# Designing an antibody Fv against PTS sugar transporter subunit IIB

The target is PTS sugar transporter subunit IIB from Bacillota.

Target sequence: MKKILLACSAGMSTSLLVTKMEQHVAAIGEDVKIWAVGQDKAKTEMANADVVLIGPQMSFLKGELQQAADQYGIKVDVIDMMAYGMADGKKAYEQALSLIG

Starting Fv, numbered sequentially along each chain: VH: QVQLVQSGAEVKKPGASVKVSCKASGYTFTEYPMNWVRQAPGQGLEWIGWIFPFNGDTKYNEKFKGRVTMTRDTSISTAYMELSRLRSDDTAVYYCATMKDLDGVTKSYWGQGTLVTVSS VL: DIQMTQSPSSLSASVGDRVTITCKASQNIDSYLAWFQQKPGKAPKALIYSASNLQSGVPSRFSGSGSGTDFTLTISSLQPEDFATYYCQQYLSTPFTFGQGTKLEIK

In silico complex, binder last:
Amino acid sequence: MKKILLACSAGMSTSLLVTKMEQHVAAIGEDVKIWAVGQDKAKTEMANADVVLIGPQMSFLKGELQQAADQYGIKVDVIDMMAYGMADGKKAYEQALSLIG
Amino acid sequence: QVQLVQSGAEVKKPGASVKVSCKASGYTFTEYPMNWVRQAPGQGLEWIGWIFPFNGDTKYNEKFKGRVTMTRDTSISTAYMELSRLRSDDTAVYYCATMKDLDGVTKSYWGQGTLVTVSS
Amino acid sequence: DIQMTQSPSSLSASVGDRVTITCKASQNIDSYLAWFQQKPGKAPKALIYSASNLQSGVPSRFSGSGSGTDFTLTISSLQPEDFATYYCQQYLSTPFTFGQGTKLEIK
Repeated sequence: MKKILLACSAGMSTSLLVTKMEQHVAAIGEDVKIWAVGQDKAKTEMANADVVLIGPQMSFLKGELQQAADQYGIKVDVIDMMAYGMADGKKAYEQALSLIG
Repeated sequence: QVQLVQSGAEVKKPGASVKVSCKASGYTFTEYPMNWVRQAPGQGLEWIGWIFPFNGDTKYNEKFKGRVTMTRDTSISTAYMELSRLRSDDTAVYYCATMKDLDGVTKSYWGQGTLVTVSS
Repeated sequence: DIQMTQSPSSLSASVGDRVTITCKASQNIDSYLAWFQQKPGKAPKALIYSASNLQSGVPSRFSGSGSGTDFTLTISSLQPEDFATYYCQQYLSTPFTFGQGTKLEIK
């Protein structure tokens, strides 16, 4: 089971994107856990993830969060701006998948 | 309700600059990216770039490299697109557009368009 | 840049007809394609995102299909308000290029 963490300073926009990602995952029949946390819980929760996507508002933290994620061998990336702006769950999910591995 | 209201039509000479404004209302301006798209008379649509009003980050179509600048003023919820060293083939209607999630449904919103005419 | 080629450039149809418009990408764009409708003197209106997902408030007679390079917009029973120009746009990568447009006229 793949595990995808989203982190955002506001939380609300990322929660909707999680819903859209879950809808896509269910439609393609995959077994994936997707959840969202606030900025303050990102470092703690990444221990449970295979990849971390962060909201565009947190883009300045990418380096710091990647440094923390390195101990788990996982990638941190900023959510694609169009996936975020359109709440495109497929695009966000495929971005996350491309980083797992 | 979401509304994007653009500045009025402009007539410019080649070599000049134009700055088009787009005032947003009905949503949190800083939360969503703003796209700029143009359409020359009788032609198709062309993407110019986007700005993320939260922090001012931009991405431009390389075709406009060095001639386009997108900015915003978050205090008045207004985005701007400035195009410099204008040429006659920059004559177009310029649109601002955003996508917004509304109660779990994504919807697009476009400004009314701003005609920029470049003639010698 | 990813080129988007629409066909036909224009077509005439009658109210009640089934209309199909195609869009071809110069490279694999997965399903990251949007469809827009534009009436004369008006801004474009988004119809479909991710190749097949309808935007809010878009009538169910509109549908989209395809992935990879070949995409189709279908209007199952044409209505008087559907006479417009239709554009596809890829949003896989920048610049987010549009097709040349397909003008749908009343017969």

Every structure and binding outcome described here comes from computational prediction, not measurement.

## The heavy-chain CDR-H2 loop

Q: What happens when a candidate changes heavy-chain phenylalanine 52 to tryptophan?

A: The swap is predicted to destabilize the complex severely. Phe52 nestles against the target's Pro56 and Gln57, in a loop, and its helical Met81 and Tyr84. With tryptophan, the antibody cannot be placed reliably on the target, so it is only an inference that the larger ring does not fit.

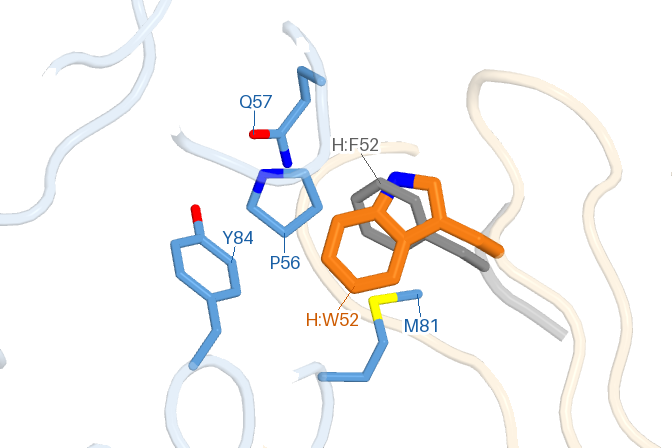
Heavy-chain phenylalanine 52 (gray) to tryptophan (orange), with target Pro56, Gln57, Met81 and Tyr84 in blue. These views use one predicted model apiece and draw its polar contacts as dashes; the description keeps to bonds found in a majority of the models.

Q: And heavy-chain phenylalanine 52 to threonine?

A: This too is predicted to destabilize the complex greatly, and again no trustworthy arrangement emerges. Threonine is probably too small to span the four target residues. With a larger and a smaller replacement both faring badly, the site seems to suit phenylalanine's shape, and Phe52 stays.

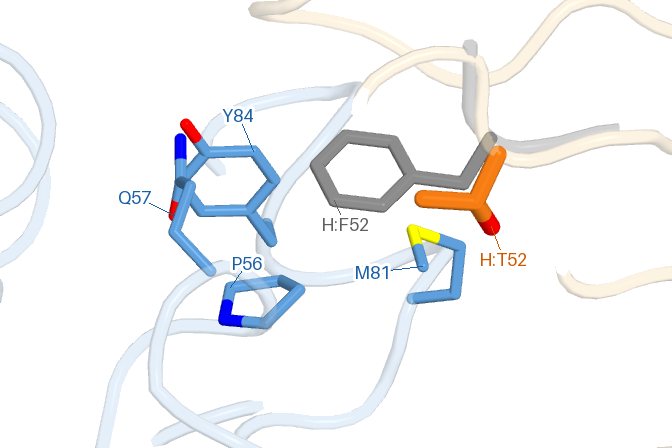
Heavy-chain phenylalanine 52 to threonine, overlaid on the earlier design's pose, with target Pro56, Gln57, Met81 and Tyr84.

## CDR-L1 and CDR-H1

Q: What comes of changing light-chain serine 31 to glutamine?

A: Predicted stability is about the same. Serine only grazes target Lys90, whereas the longer glutamine lies against it. Meanwhile, heavy-chain Glu31 loses its hydrogen bond to target Ser13. Gain and loss may cancel, and the swap is not kept.

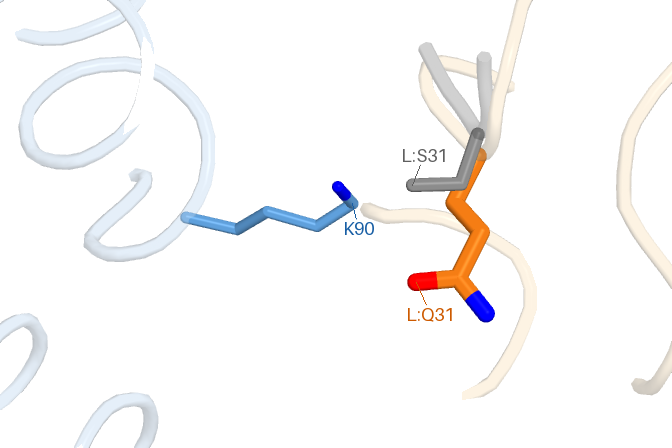
Light-chain serine 31 to glutamine, beside target Lys90.

Q: How does heavy-chain glutamate 31 to leucine fare?

A: It is predicted to neither stabilize nor destabilize the complex, so Glu31 remains. Leucine gives up the hydrogen bond to target Ser13 but keeps the backbone one to target Tyr84. A new bond between heavy-chain Asn55 and target Ser59 may compensate.

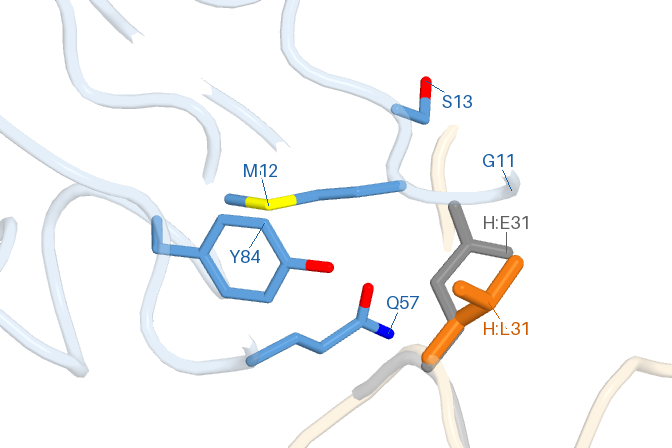
Heavy-chain glutamate 31 to leucine, with target residues including Ser13, Gln57 and Tyr84.

## CDR-H2 and CDR-H3

Q: In CDR-H2, what does heavy-chain phenylalanine 54 to proline do?

A: This candidate is predicted to destabilize the complex and is dropped. Both residues rest against target Gln57, so the contacts alone give no explanation. Proline offers less surface than an aromatic ring and restricts the backbone, either of which could matter.

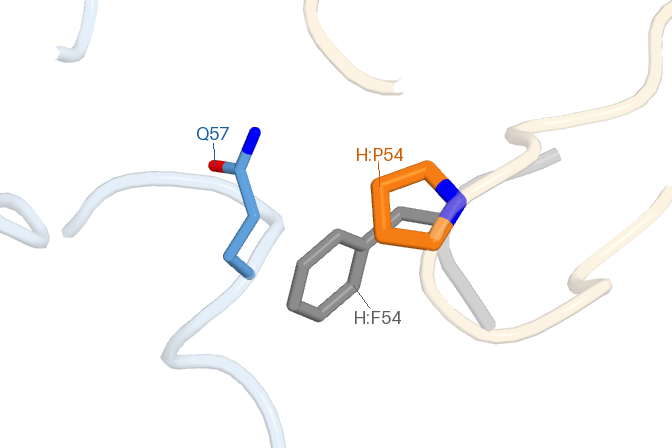
Heavy-chain phenylalanine 54 to proline, next to target Gln57.

Q: What about heavy-chain threonine 106 to isoleucine, in CDR-H3?

A: No appreciable change in stability is predicted. Threonine contacts target Met86, while the more hydrophobic isoleucine meets target Leu16 and Ala87 instead. It looks like an even trade, and the working design keeps threonine.

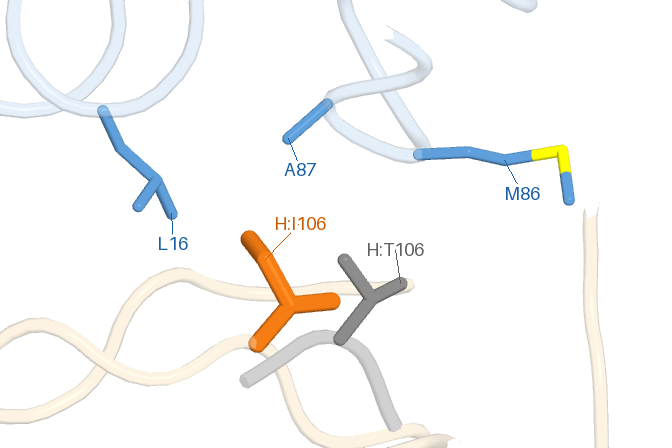
Heavy-chain threonine 106 to isoleucine, with target Leu16, Met86 and Ala87.

Q: How does the complex respond to heavy-chain phenylalanine 54 to tryptophan?

A: Its predicted stability holds level, and Phe54 stays. Tryptophan leans on target Gln57 just as phenylalanine does. Set beside proline, this suggests that a broad, flat ring suits the glutamine, although enlarging that ring adds nothing evident.

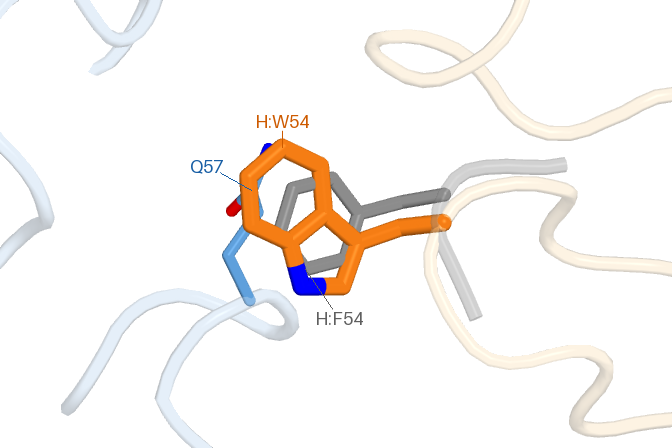
Heavy-chain phenylalanine 54 to tryptophan, next to target Gln57.

## CDR-L2 and CDR-L3

Q: What follows from light-chain serine 50 to aspartate, in CDR-L2?

A: The swap is predicted to destabilize the complex and is set aside. Serine lightly brushes target Asp88 and Lys90. Aspartate presses against Lys90 but also brings its negative charge close to Asp88, and repulsion is a plausible cost.

Heavy-chain Glu31 also loses its bond to target Ser13. New hydrogen bonds from light-chain Ser31 to target Lys90 and from light-chain Tyr32 to target Glu94 apparently do not make up the difference.

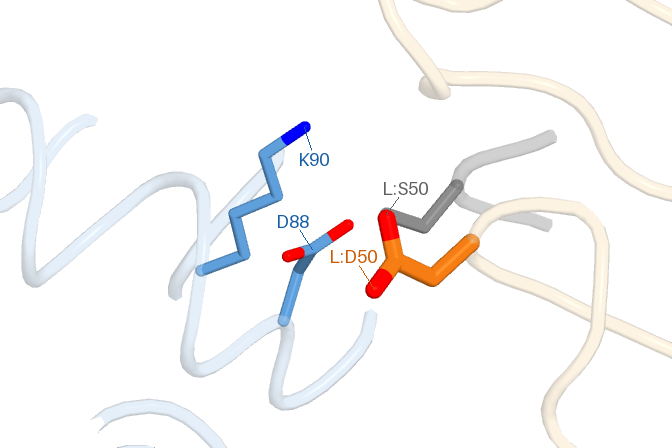
Light-chain serine 50 to aspartate, with target Asp88 and Lys90.

Q: What follows from light-chain leucine 92 to aspartate, in CDR-L3?

A: This swap is predicted to stabilize the complex, and Asp92 enters the working design. Old and new side chains alike only skim target Lys91, so direct contact does not explain the gain. A negative charge may be more welcome than a hydrophobic group near that lysine. Light-chain Ser31 also gains a hydrogen bond to target Lys90, which may contribute.

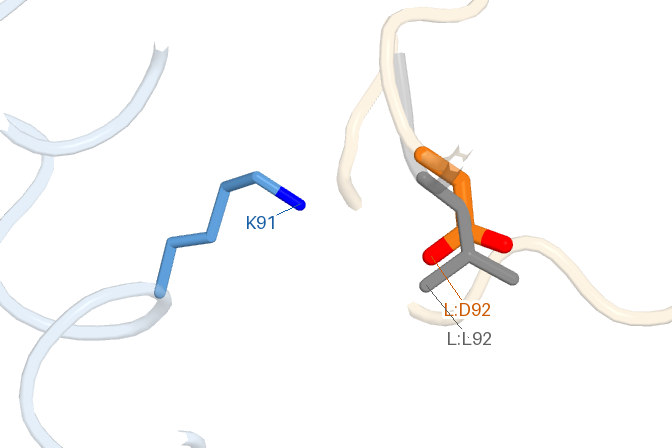
Light-chain leucine 92 to aspartate, near target Lys91.

## Across the heavy-chain loops

Q: What is the effect of heavy-chain aspartate 101 to glutamate, in CDR-H3?

A: The complex is predicted to be about as stable as with the working design. Both acids lie against target Leu16, and light-chain Tyr32 picks up contact with target Lys90. Keeping the same charge and partner seems to make the extra length unimportant, and Asp101 is retained.

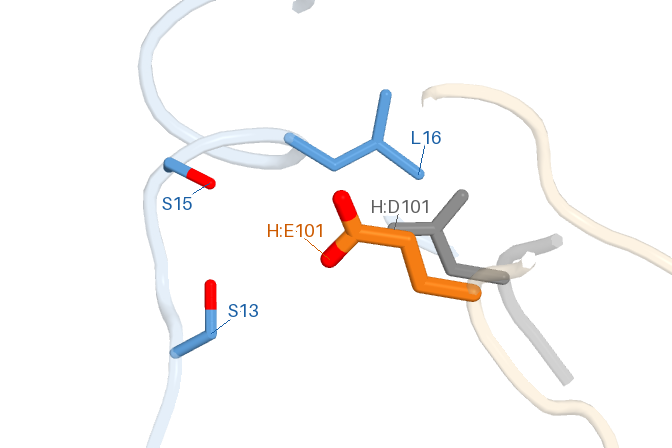
Heavy-chain aspartate 101 to glutamate, with target Ser13, Ser15 and Leu16.

Q: How does heavy-chain tyrosine 32 to glutamine, in CDR-H1, turn out?

A: Glutamine is predicted to stabilize the complex, and it joins light-chain Asp92 in the working design. Either residue makes only glancing contact with target Gly85, so the contacts leave the result unexplained. Perhaps a smaller, flexible polar side chain is easier to accommodate here.

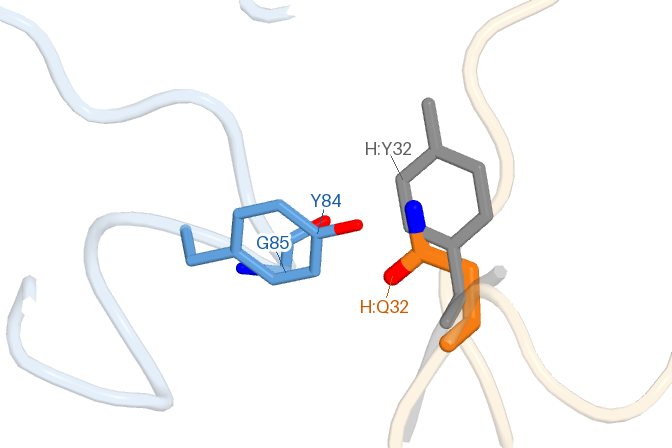
Heavy-chain tyrosine 32 to glutamine, near target Tyr84 and Gly85.

Q: In CDR-H2, what happens with heavy-chain phenylalanine 54 to threonine?

A: A large destabilization is predicted, and the swap is discarded. Threonine still touches target Gln57, but heavy-chain Trp50 loses contact with target Met82. Since tryptophan is tolerated at position 54 while proline and threonine are not, an aromatic ring probably matters, perhaps both covering Gln57 and helping to seat the loop.

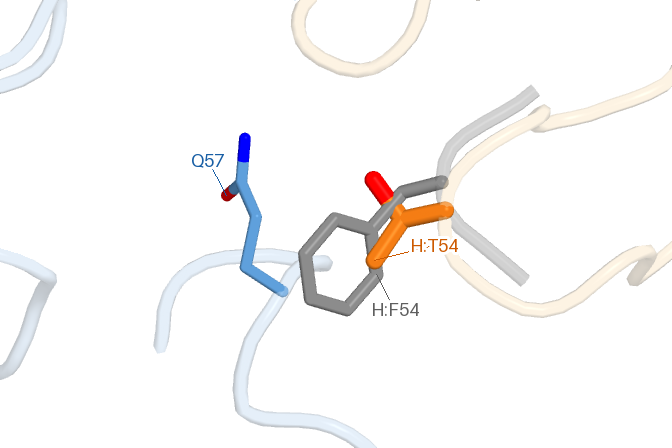
Heavy-chain phenylalanine 54 to threonine, next to target Gln57.

Q: What if a candidate changes heavy-chain tryptophan 50 to histidine, also in CDR-H2?

A: Histidine is predicted to destabilize the complex, so Trp50 stays. Tryptophan covers target Met81 and Met82, but the smaller, more polar ring reaches only Met81. Light-chain Tyr91 takes up contact with target Met82, yet heavy-chain Met99 and Thr106 both lose their packing against target Met86. This methionine-rich surface appears to favor a broad hydrophobic partner.

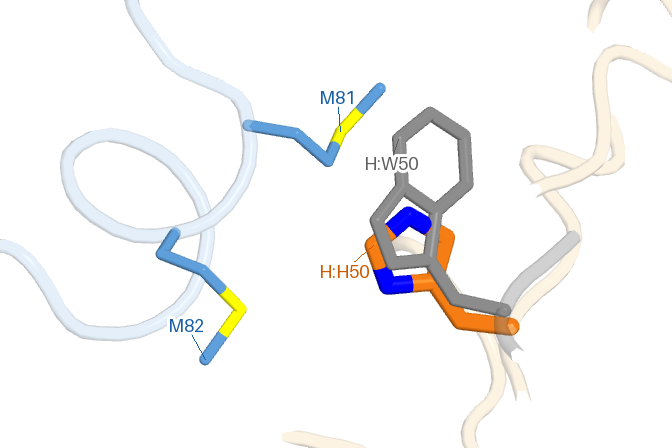
Heavy-chain tryptophan 50 to histidine, with target Met81 and Met82.

Q: Where does heavy-chain methionine 99 to glutamate, in CDR-H3, lead?

A: It is predicted to destabilize the complex and is not carried forward. Both side chains contact target Met86, but glutamate sets a charge against a nonpolar group, probably at the cost of shedding water. Heavy-chain Asp101 gains a salt bridge to target Lys20, and heavy-chain Pro33 meets target Tyr84, while light-chain Ser31 loses its bond to target Lys90. New contacts alone are evidently no guarantee of improvement.

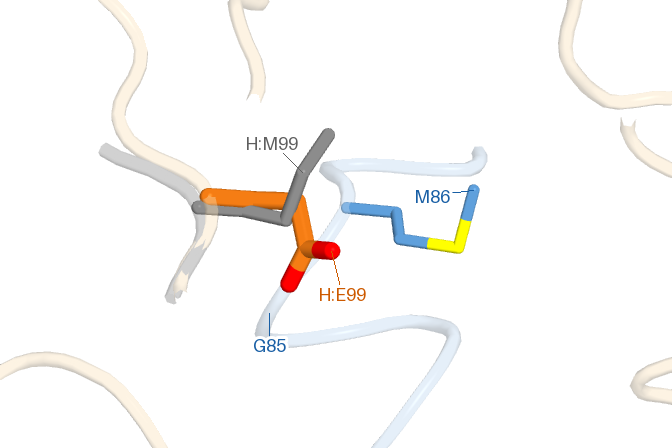
Heavy-chain methionine 99 to glutamate, with target Gly85 and Met86.

Q: What does heavy-chain threonine 30 to asparagine do in CDR-H1?

A: Predicted stability is essentially unchanged, and Thr30 remains. Threonine scarcely reaches target Gln57, and asparagine has no consistent partner, although heavy-chain Pro33 gains contact with target Tyr84. This peripheral position seems to have little to lose.

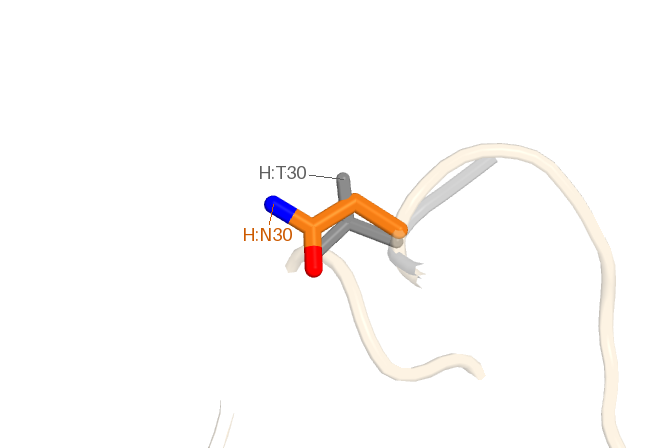
Heavy-chain threonine 30 to asparagine, with no target residue near enough to show.

## The light-chain CDR-L3 loop

Q: How does light-chain tyrosine 91 to asparagine compare with the working design?

A: The swap is predicted to destabilize the complex sharply, and Tyr91 is kept. Tyrosine lies against target Met86 and Lys91 and hydrogen bonds to target Asp88. Asparagine makes only a backbone hydrogen bond to Lys91, and is probably too short to replace either the ring or its hydroxyl. Elsewhere, target Glu94 gains a hydrogen bond from light-chain Tyr32 but comes close to the like charge of light-chain Asp30.

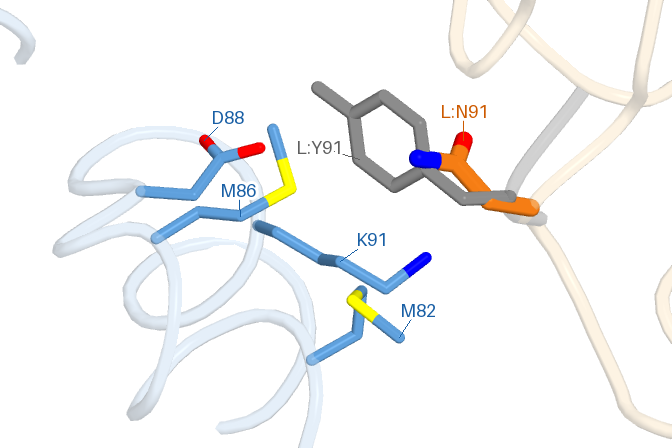
Light-chain tyrosine 91 to asparagine, with target Met82, Met86, Asp88 and Lys91.

## The interface as a whole

The best design carries two swaps, light-chain leucine 92 to aspartate and heavy-chain tyrosine 32 to glutamine. Together they are predicted to stabilize the complex relative to the start, and the interface is modelled with moderate confidence.

Final Fv: VH: QVQLVQSGAEVKKPGASVKVSCKASGYTFTEQPMNWVRQAPGQGLEWIGWIFPFNGDTKYNEKFKGRVTMTRDTSISTAYMELSRLRSDDTAVYYCATMKDLDGVTKSYWGQGTLVTVSS VL: DIQMTQSPSSLSASVGDRVTITCKASQNIDSYLAWFQQKPGKAPKALIYSASNLQSGVPSRFSGSGSGTDFTLTISSLQPEDFATYYCQQYDSTPFTFGQGTKLEIK

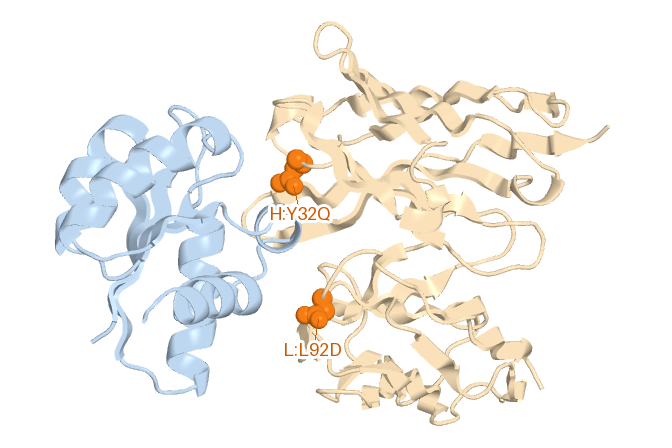
The whole final complex, with the target pale blue, the antibody pale orange and the swapped side chains as orange spheres.

The predictions favor hydrophobic cover for the target's helical methionines: heavy-chain Trp50 over Met81 and Met82, and uncharged heavy-chain Met99 against Met86. Light-chain Tyr91 supplies both a ring for target Met86 and a hydrogen bond for target Asp88. By the target's Pro56 and Gln57, they favor phenylalanine at heavy-chain 52 and an aromatic ring, phenylalanine or tryptophan, at heavy-chain 54.

The predicted gains lie at positions that hardly touch the target, with aspartate at light-chain 92, near target Lys91, and glutamine at heavy-chain 32. The predictions argue against shrinking the central aromatic residues, enlarging heavy-chain Phe52, or placing an acid against target Met86 or beside target Asp88.